# Editing an antibody Fv against an Actinomycetes metallopeptidase family protein

Target, a metallopeptidase family protein from Actinomycetes: MIEVSDERFEELVELAFDQVPQQFLDHMRNVVLLIEDFNPDSPYILGLYHGVALTERTFNHGGLPDSITIYKGALQNYCNSEEQLVEQVRVTVLHEIGHYFGLGEEDLHRLGYA

Starting antibody Fv: VH: QVQLQESGPGLVKPSETLSLTCTVSGFLIRFRLSHWVRQAPGKGLEWLGVIVPGEFDLYNTPFTSRLTISVDTSKNQFSLKLSSVTAADTAVYYCARELTRSLYHWGQGTLVTVSS VL: EIVLTQSPDFQSVTPKEKVTITCRASQSINNNEHWYQQKPDQSPKLLIKHVNELLSGIPSRFSGSGSGTDFTLTINSLEAEDAATYYCQQNPGERLTFGQGTKLEIK

Modelled complex:
């Protein structure tokens, strides 16, 4: 278990986004990033994509945004150092972005995002 | 370090459009909920609306016909336009960003006076 | 629309005393309730998120409690610098509203 401030945790999330190839960020539309302590259904869920993957739609105007939620409490419990937290935040963020683009769990494992 | 800074004219004539910009540093606004809040002199906080870059926005009900919030992700800025203003729109205007359902970071606020 | 009603609107208190401010929601907001402090001529500052989670750097004399529709901000031993207006806020992920505010003065 490791604890960091909300501000520091958000910096780690921003660092993870900096590692996403720009062409993927440019295709992400109507998506919000949320940071929460725990998923209400499980304290072990590290991240969650909620919405319709990009590969399953052609265009989305005016609807509620898809969300990528990163669970700070769960990640802090999962990790034992800030160094491990930095890496696990990165993996979690990129994993959920993968779901936005329609990647499955097997694809995410193969790419190192599982 | 996260910073938000409001800018724009401090004086606006009645019936005209109030226009403000929030410049953000220390994080990218592209995937974040960005808010406008105002406070009339001696009054409480009044939420105006929220935007995510793209096409999602949601305005407080009294403002739906007059308010537009917009984003320029290349400049890391978001903006407020409030049309047909009256003296009742005189207030300090704050930009703020949401984290964990709460408004974690606020600008310093800018006073806009609606007067002839 | 969810209305938040704070009580009291105004309170004059002596340093070292315990202060309690309430926030009542017109319908259940679960734990989506937050508290802000605003000192004169300053921006609001988030003190407590999700009912009882104190932000880093906020003195431990501040605490929050409640659930559903009834919420409380407590200052256990008031300090002079705590003179401010306090707001509760709710956000279920849609429209956000604030309480009307509670002004505390130190006398």
């Amino acid at each position: 278990m490791i604890e960091v401030s909300d501000e520091r945790f958000e910096e780690l999330v921003e660092l993870a986004f900096d590692q996403v190839p720009q062409q993927f960020l440019d295709h992400m539309r109507n998506v919000v990033l949320l940071i929460e302590d725990f998923n209400p259904d499980s304290p072990y869920i590290l991240g969650l994509y909620h919405g319709v993957a990009l590969t399953e739609r052609t265009f989305n105007h005016g609807g509620l945004p898809d969300s990528i939620t990163i669970y700070k409490g769960a990640l802090q419990n999962y990790c034992n150092s800030e160094e491990q937290l930095v890496e696990q935040v990165r993996v979690t963020v990129l994993h959920e972005i993968g779901h936005y683009f329609g990647l499955g769990e097997e694809d995410l494992h193969r790419l190192g995002y599982a | 370090q996260v910073q938000l800074q409001e800018s724009g004219p401090g004086l606006v004539k009645p019936s005209e459009t109030l226009s403000l910009t929030c410049t953000v540093s220390g994080f990218l606004i592209r995937f974040r909920l960005s808010h406008w809040v105002r406070q009339a002199p001696g009054k409480g906080l009044e939420w105006l609306g929220v935007i995510v870059p793209g096409e999602f926005d949601l305005y407080n009900t009294p403002f739906t016909s007059r308010l537009t919030i917009s984003v320029d992700t290349s400049k890391n800025q978001f903006s407020l336009k409030l049309s047909s203003v009256t003296a009742a729109d005189t207030a300090v205007y704050y930009c703020a960003r949401e984290l964990t359902r709460s408004l974690y970071h606020w600008g310093q606020g800018t006073l806009v006076t609606v007067s002839s | 629309e969810i209305v938040l009603t704070q009580s009291p609107d105004f309170q004059s208190v002596t340093p070292k005393e315990k202060v309690t401010i309430t926030c009542r929601a017109s319908q259940s907001i679960n734990n989506n309730e937050h508290w802000y402090q605003q000192k004169p001529d300053q921006s609001p500052k988030l003190l407590i998120k999700h009912v009882n989670e104190l932000l880093s750097g906020i003195p431990s004399r501040f605490s929050g409690s409640g659930s559903g529709t009834d919420f409380t901000l407590t200052i256990n031993s008031l300090e002079a610098e705590d003179a401010a207006t306090y707001y509760c806020q709710q956000n279920p992920g849609e429209r956000l509203t604030f309480g009307q505010g509670t002004k505390l003065e130190i006398k």

The site on the target includes an acidic helix carrying D6, E10 and E14, a strand running from V31 to E36, and loops around R29 and P65. Binder residues are marked VH or VL, and numbering is sequential along each chain. Each variant is compared with the parent sequence, meaning the best design up to that point. All structures and binding effects here are computed estimates that experiments would have to confirm.

## VH CDR-H1 and CDR-H2

Q: Does the variant with F to W at VH position 56 hold on to the target more tightly?

A: Seemingly yes; predicted binding improves, and this variant becomes the parent sequence. The starting design has no reliable placement on the target, so its contacts cannot be compared. W56, in VH CDR-H2, rests against target L64 and P65 and hydrogen-bonds to the backbone of G63. Tryptophan offers a broad ring and an NH donor, which may help it settle on this loop.

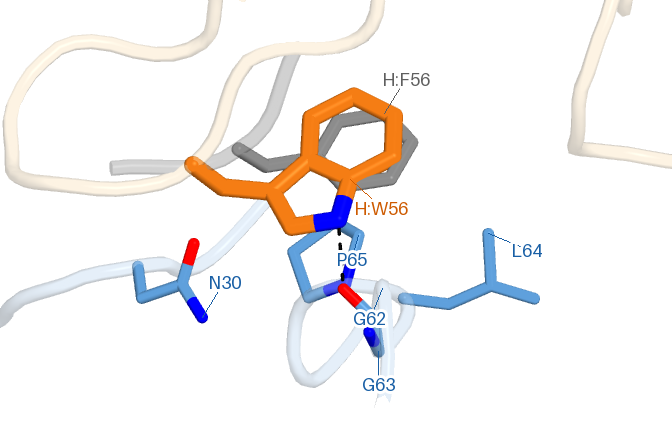
F to W at VH position 56 near target G63, L64 and P65, with the old side chain gray, the new one orange and target residues blue. Here and below, any dashes link polar atoms that lie close in one sampled model; some don't hold up in repeat predictions, and the text doesn't count them.

Q: Is F to L at VH position 31 expected to keep, gain or lose binding?

A: It is expected to keep it, and the parent sequence stays. In CDR-H1, VH F31 touches target F17, L25, M28 and V31. Leucine retains all but L25, along with the backbone hydrogen bond to target L33. New contacts elsewhere, including a salt bridge from VH R101 to target E36, may offset the smaller side chain.

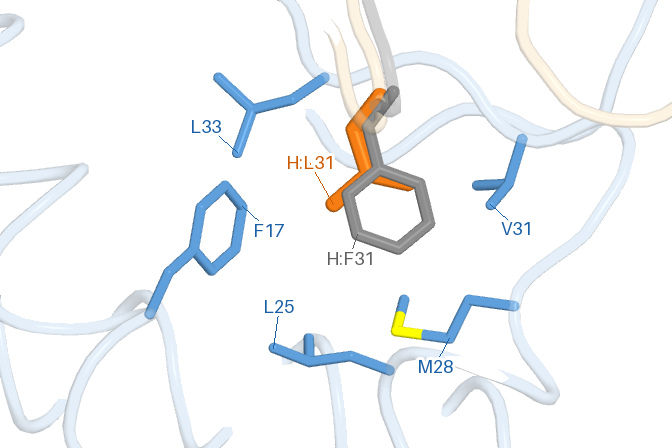
F to L at VH position 31, with target F17, L25, M28, V31 and L33.

Q: Would V to Y at VH position 52 compromise the binder's hold?

A: Yes, severely in the prediction, so valine stays. VH V52 only grazes target V31, V32 and P65, and with tyrosine the binder has no convincing placement. Light contact need not mean spare room: this CDR-H2 position may be too confined for a ring.

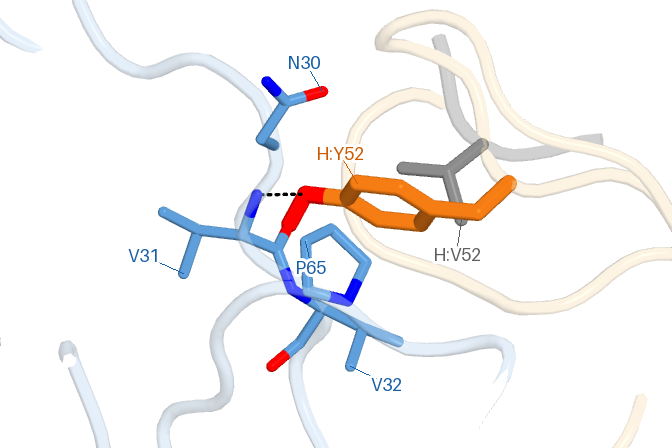
V to Y at VH position 52, with target N30, V31, V32 and P65.

## Along the target's acidic helix and strand

Q: Does K to H at VL position 49 tighten the grip?

A: Seemingly not; the modelled grip loosens, and the edit is dropped. VL K49, a framework residue, forms a salt bridge with target D6, whereas the variant cannot be placed reliably. Histidine is shorter and mostly uncharged at neutral pH, probably making it a poorer partner for aspartate.

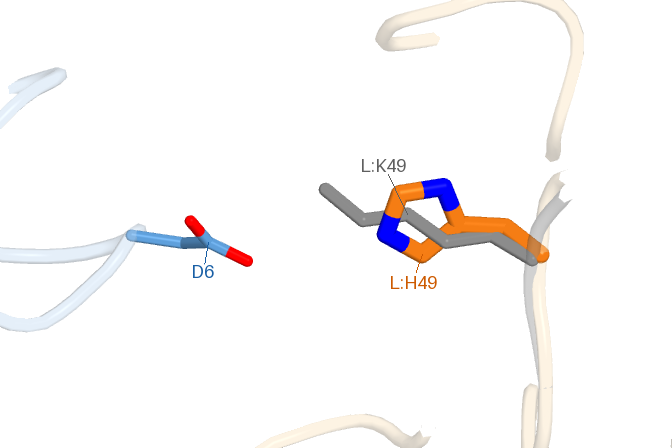
K to H at VL position 49 near target D6, with the variant laid onto the earlier design's pose.

Q: Should we expect V to W at VH position 52 to keep, gain or lose binding?

A: A large loss is predicted, and valine stays again. Its glancing contacts with target V31, V32 and P65 give way to an uncertain binding arrangement. Tryptophan and tyrosine fare alike here, strengthening the inference that space is limited.

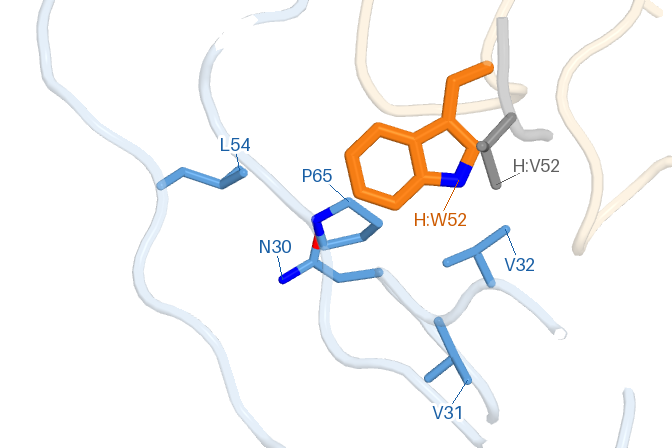
V to W at VH position 52, with target N30, V31, V32, L54 and P65.

Q: Would Y to K at VH position 104 weaken the hold on the target?

A: Unlikely; the computed hold is about the same, and tyrosine remains. In CDR-H3, VH Y104 lies against target D6 and hydrogen-bonds to it. Lysine makes a salt bridge there instead, apparently a comparable way to meet the same carboxylate.

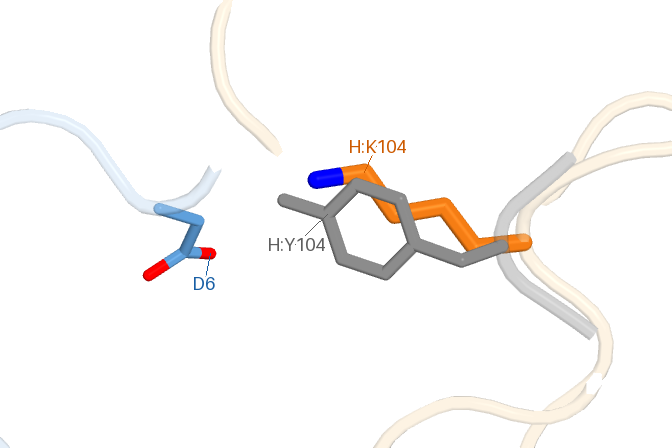
Y to K at VH position 104, with target D6.

Q: Does the variant with R to F at VH position 32 bind more tightly?

A: Seemingly not; predicted binding falls sharply, and the edit is discarded. VH R32 in CDR-H1 forms salt bridges with target E10 and E14. With phenylalanine, no dependable complex emerges. A neutral ring cannot pair with these glutamates, which suggests that positive charge matters beside this helix.

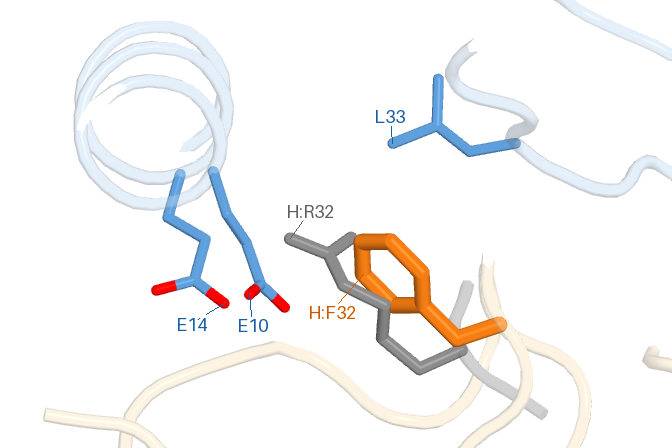
R to F at VH position 32, with target E10, E14 and L33.

Q: Is T to Y at VH position 100 likely to keep, gain or lose binding?

A: A large gain is predicted, and the edit joins the parent sequence. Threonine at this CDR-H3 position touches only target I35. Tyrosine keeps that contact, reaches target E36 and D6, and hydrogen-bonds to D6. Its ring and hydroxyl seem well suited to spanning strand and helix. Salt bridges also appear from VH R101 to target E36 and from VL K49 to target D37.

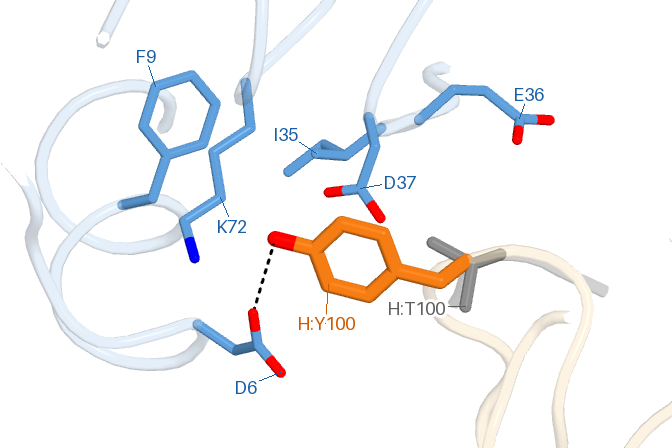
T to Y at VH position 100, with target D6, I35, E36 and D37.

Q: Would R to K at VH position 101 compromise the hold?

A: Probably not; the modelled hold is similar, and arginine stays. VH R101 in CDR-H3 lies along target E36 and forms a salt bridge with it. Lysine keeps the contact without the bridge, while VH Y100 gains a backbone hydrogen bond with target I35. That bond, or the retained positive charge, may compensate.

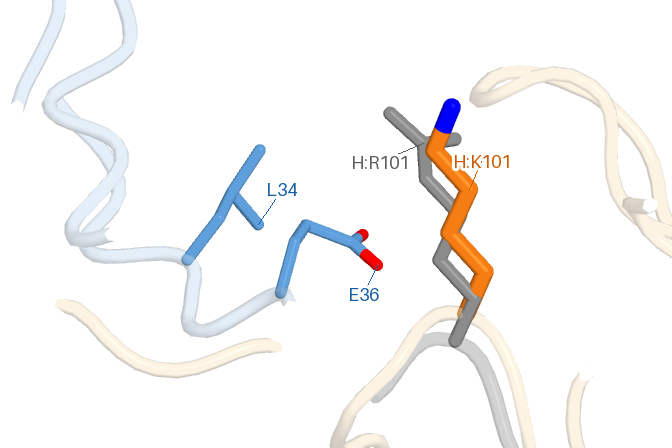
R to K at VH position 101, with target L34 and E36.

## CDR-H1 and the CDR3 loops

Q: Does R to K at VH position 30 give a firmer grip?

A: Seemingly not; the predicted grip loosens, so arginine remains. VH R30 in CDR-H1 forms a salt bridge with target D26, whereas lysine hydrogen-bonds to the backbone of target L25. VH R32 also loses its bridge to target E10. Since the charge is unchanged, arginine's reach and broad hydrogen-bonding tip may be what count.

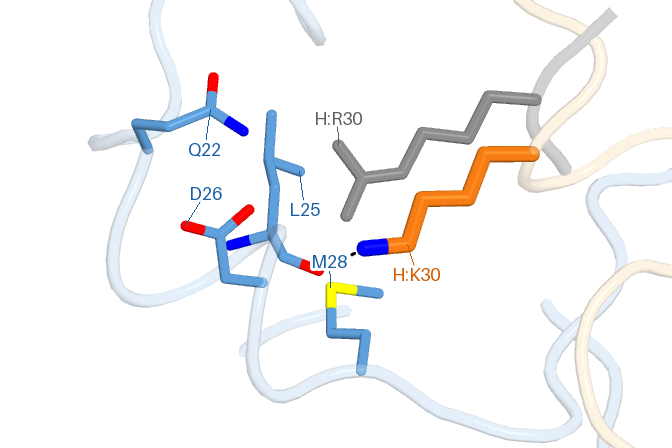
R to K at VH position 30, with target Q22, L25, D26 and M28.

Q: With E to Y at VL position 94, is binding expected to hold steady, rise or fall?

A: It is expected to rise, and the edit is carried forward. The glutamate in CDR-L3 makes no lasting contact, while tyrosine settles against target V32, L64 and P65. An aromatic ring plausibly suits this nonpolar patch better than a carboxylate. VH F27 also gains contact with target E10 and E14.

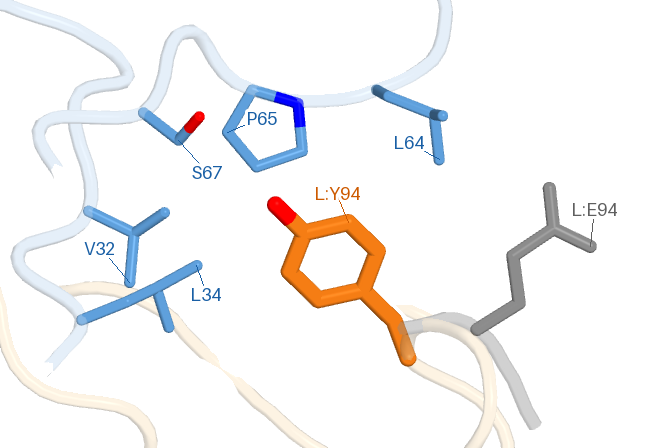
E to Y at VL position 94, with target V32, L64 and P65.

Q: Would F to V at VH position 31 undermine the hold?

A: Unlikely; the computed hold is much the same, and phenylalanine stays. Valine gives up target L25 but keeps F17 and M28, and it leans on target L33 while preserving their backbone hydrogen bond. VH CDR-H2 gains contacts with target N30 as CDR-H3 loses some of its own. Together with the leucine variant, this suggests that several hydrophobic sizes fit.

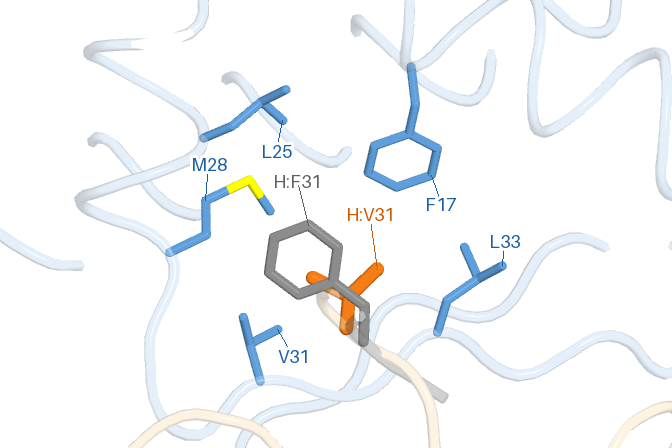
F to V at VH position 31, with target F17, L25, M28 and L33.

Q: Does the variant with R to F at VH position 101 hold on more tightly?

A: Seemingly not; modelled binding weakens, and the edit is left out. Phenylalanine touches target L34 and E36 but cannot make arginine's salt bridge to E36. Lysine also lacks that bridge and is tolerated, so the cost may come from losing the positive charge or adding a rigid ring.

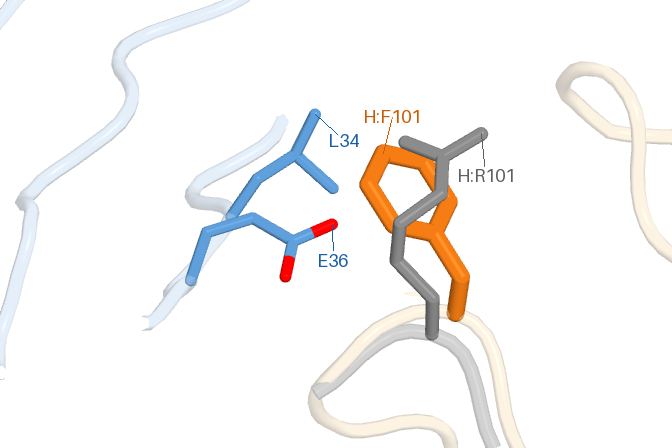
R to F at VH position 101, with target L34 and E36.

## Around CDR-H2 and the VL framework

Q: Is W to F at VH position 56 expected to keep, gain or lose binding?

A: It is predicted to keep it, and tryptophan stays. Phenylalanine still covers target L64 and P65. The hydrogen bond to target G63 goes, and one forms from the residue's own backbone to target N30. Tryptophan's earlier advantage thus seems to depend on context, perhaps mattering less once VH Y100 and VL Y94 support the interface.

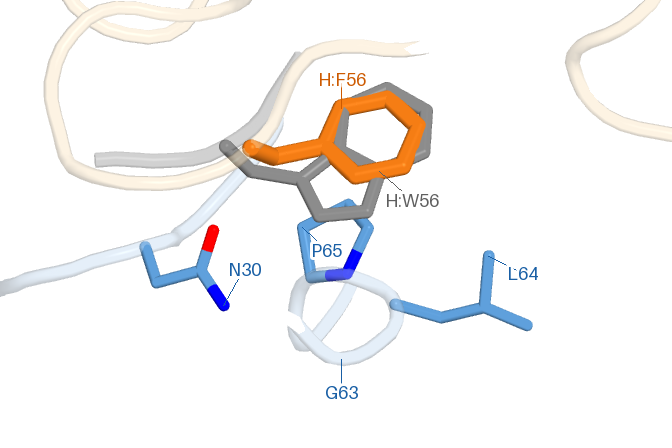
W to F at VH position 56, with target N30, G63, L64 and P65.

Q: Would W to L at VH position 56 compromise the binder's hold?

A: Yes, a weaker hold is predicted, and the edit is set aside. Leucine reaches target P65 but loses L64 and the bond to G63, while VH F27 and F31 shed contacts too. Since phenylalanine manages without that bond, a broad aromatic face is probably the more important feature.

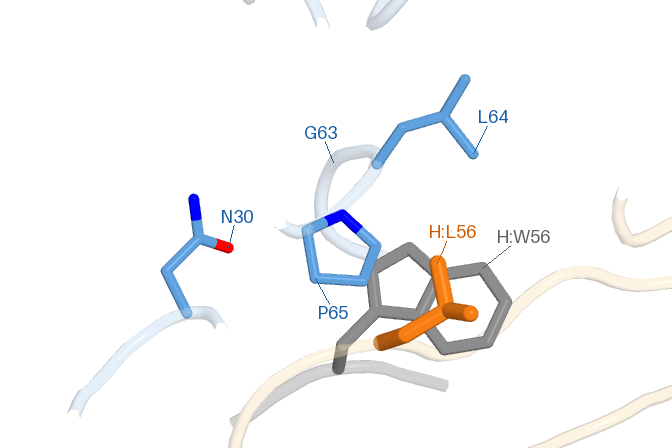
W to L at VH position 56, with target N30, G63, L64 and P65.

Q: Does K to W at VL position 49 strengthen the grip?

A: Seemingly not; the computed grip loosens greatly, so lysine stays. Its salt bridges to target D6 and D37 are replaced by a ring lying against D6, and VH Y104 no longer rests on that aspartate. As with histidine, the likely problem is removing positive charge from an acidic neighbourhood.

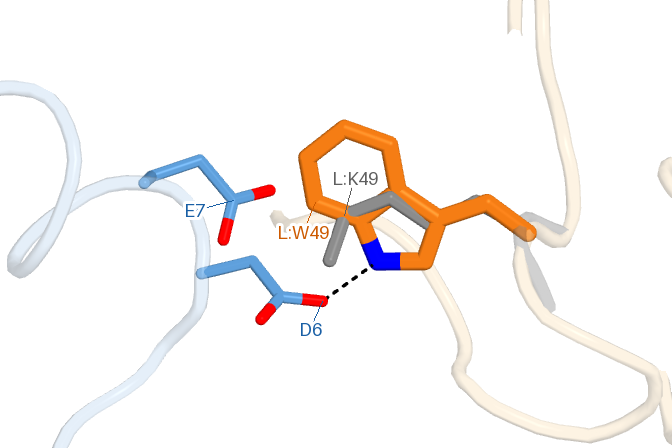
K to W at VL position 49 near target D6 and E7, with the old binder laid onto the new pose.

Q: Is a variant combining S to Q at VH position 34, P to N at VH position 53 and E to D at VH position 55 expected to keep, gain or lose binding?

A: It is expected to gain binding, and all three edits are kept. VH position 34 in CDR-H1 has no persistent target contact before or after. In CDR-H2, VH N53 brushes target M28, where proline makes no regular contact. VH D55 preserves glutamate's salt bridge with target R29, also nestles against it, and hydrogen-bonds to the backbone of target N30.

Elsewhere, VH L28 gains a backbone hydrogen bond to target E14, while the bridges from VH R32 to target E14 and from VL K49 to target D6 disappear. The shorter acid may fit the target loop more closely, but no single edit can be credited.

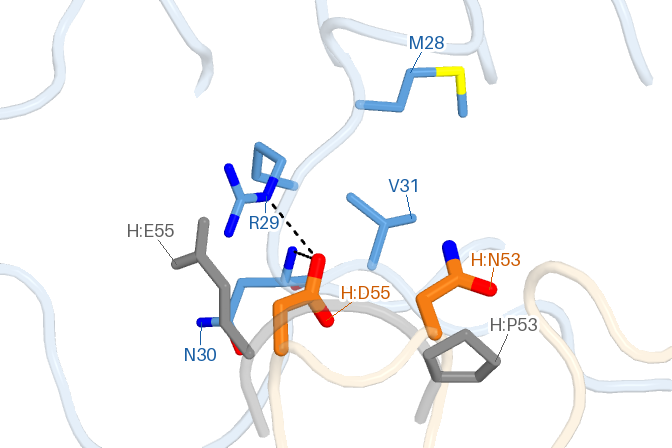
E to D at VH position 55 and P to N at VH position 53, with target M28, R29, N30 and V31.

## The interface as a whole

The best design carries VH Q34, N53, D55, W56 and Y100, together with VL Y94. It is predicted to bind far better than the starting design, with a confidently modelled interface.

Final sequence: VH: QVQLQESGPGLVKPSETLSLTCTVSGFLIRFRLQHWVRQAPGKGLEWLGVIVNGDWDLYNTPFTSRLTISVDTSKNQFSLKLSSVTAADTAVYYCARELYRSLYHWGQGTLVTVSS VL: EIVLTQSPDFQSVTPKEKVTITCRASQSINNNEHWYQQKPDQSPKLLIKHVNELLSGIPSRFSGSGSGTDFTLTINSLEAEDAATYYCQQNPGYRLTFGQGTKLEIK

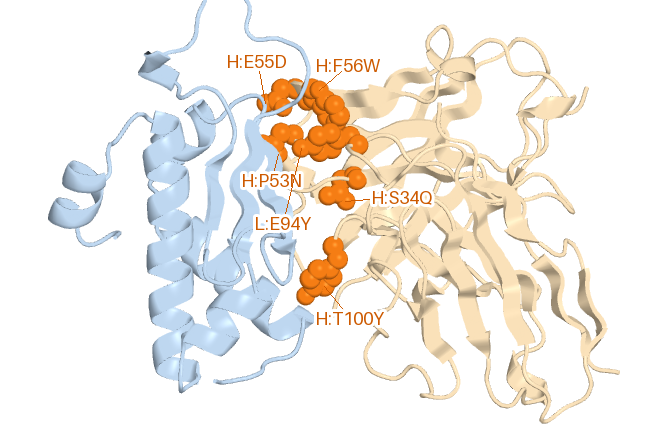
The final complex, with the target pale blue, the binder pale orange and side chains that differ from the start as orange spheres.

The predictions favor aromatic side chains in two areas. Tyrosine at VH position 100 links target D6 on the helix to I35 and E36 on the strand. Tyrosine at VL position 94 and an aromatic residue at VH position 56 cover the patch around target P65. VH position 31 accepts phenylalanine, leucine or valine against target F17 and M28, each keeping the backbone bond to target L33.

They also favor positive charge facing the target's acids: VH R32 by target E10, VL K49 by target D37, and arginine or lysine at VH position 101 by target E36. VH position 30 prefers arginine, although its modelled partner shifts from target D26 to D18 in the final design. At VH position 104, tyrosine or lysine can meet target D6. The charges reverse at target R29, which pairs with VH D55, favored as part of a combined set of edits.

The changes to avoid, according to these predictions, are bulky rings at VH position 52, leucine at VH position 56, lysine at VH position 30, and neutral rings in place of VH R32, VH R101 or VL K49.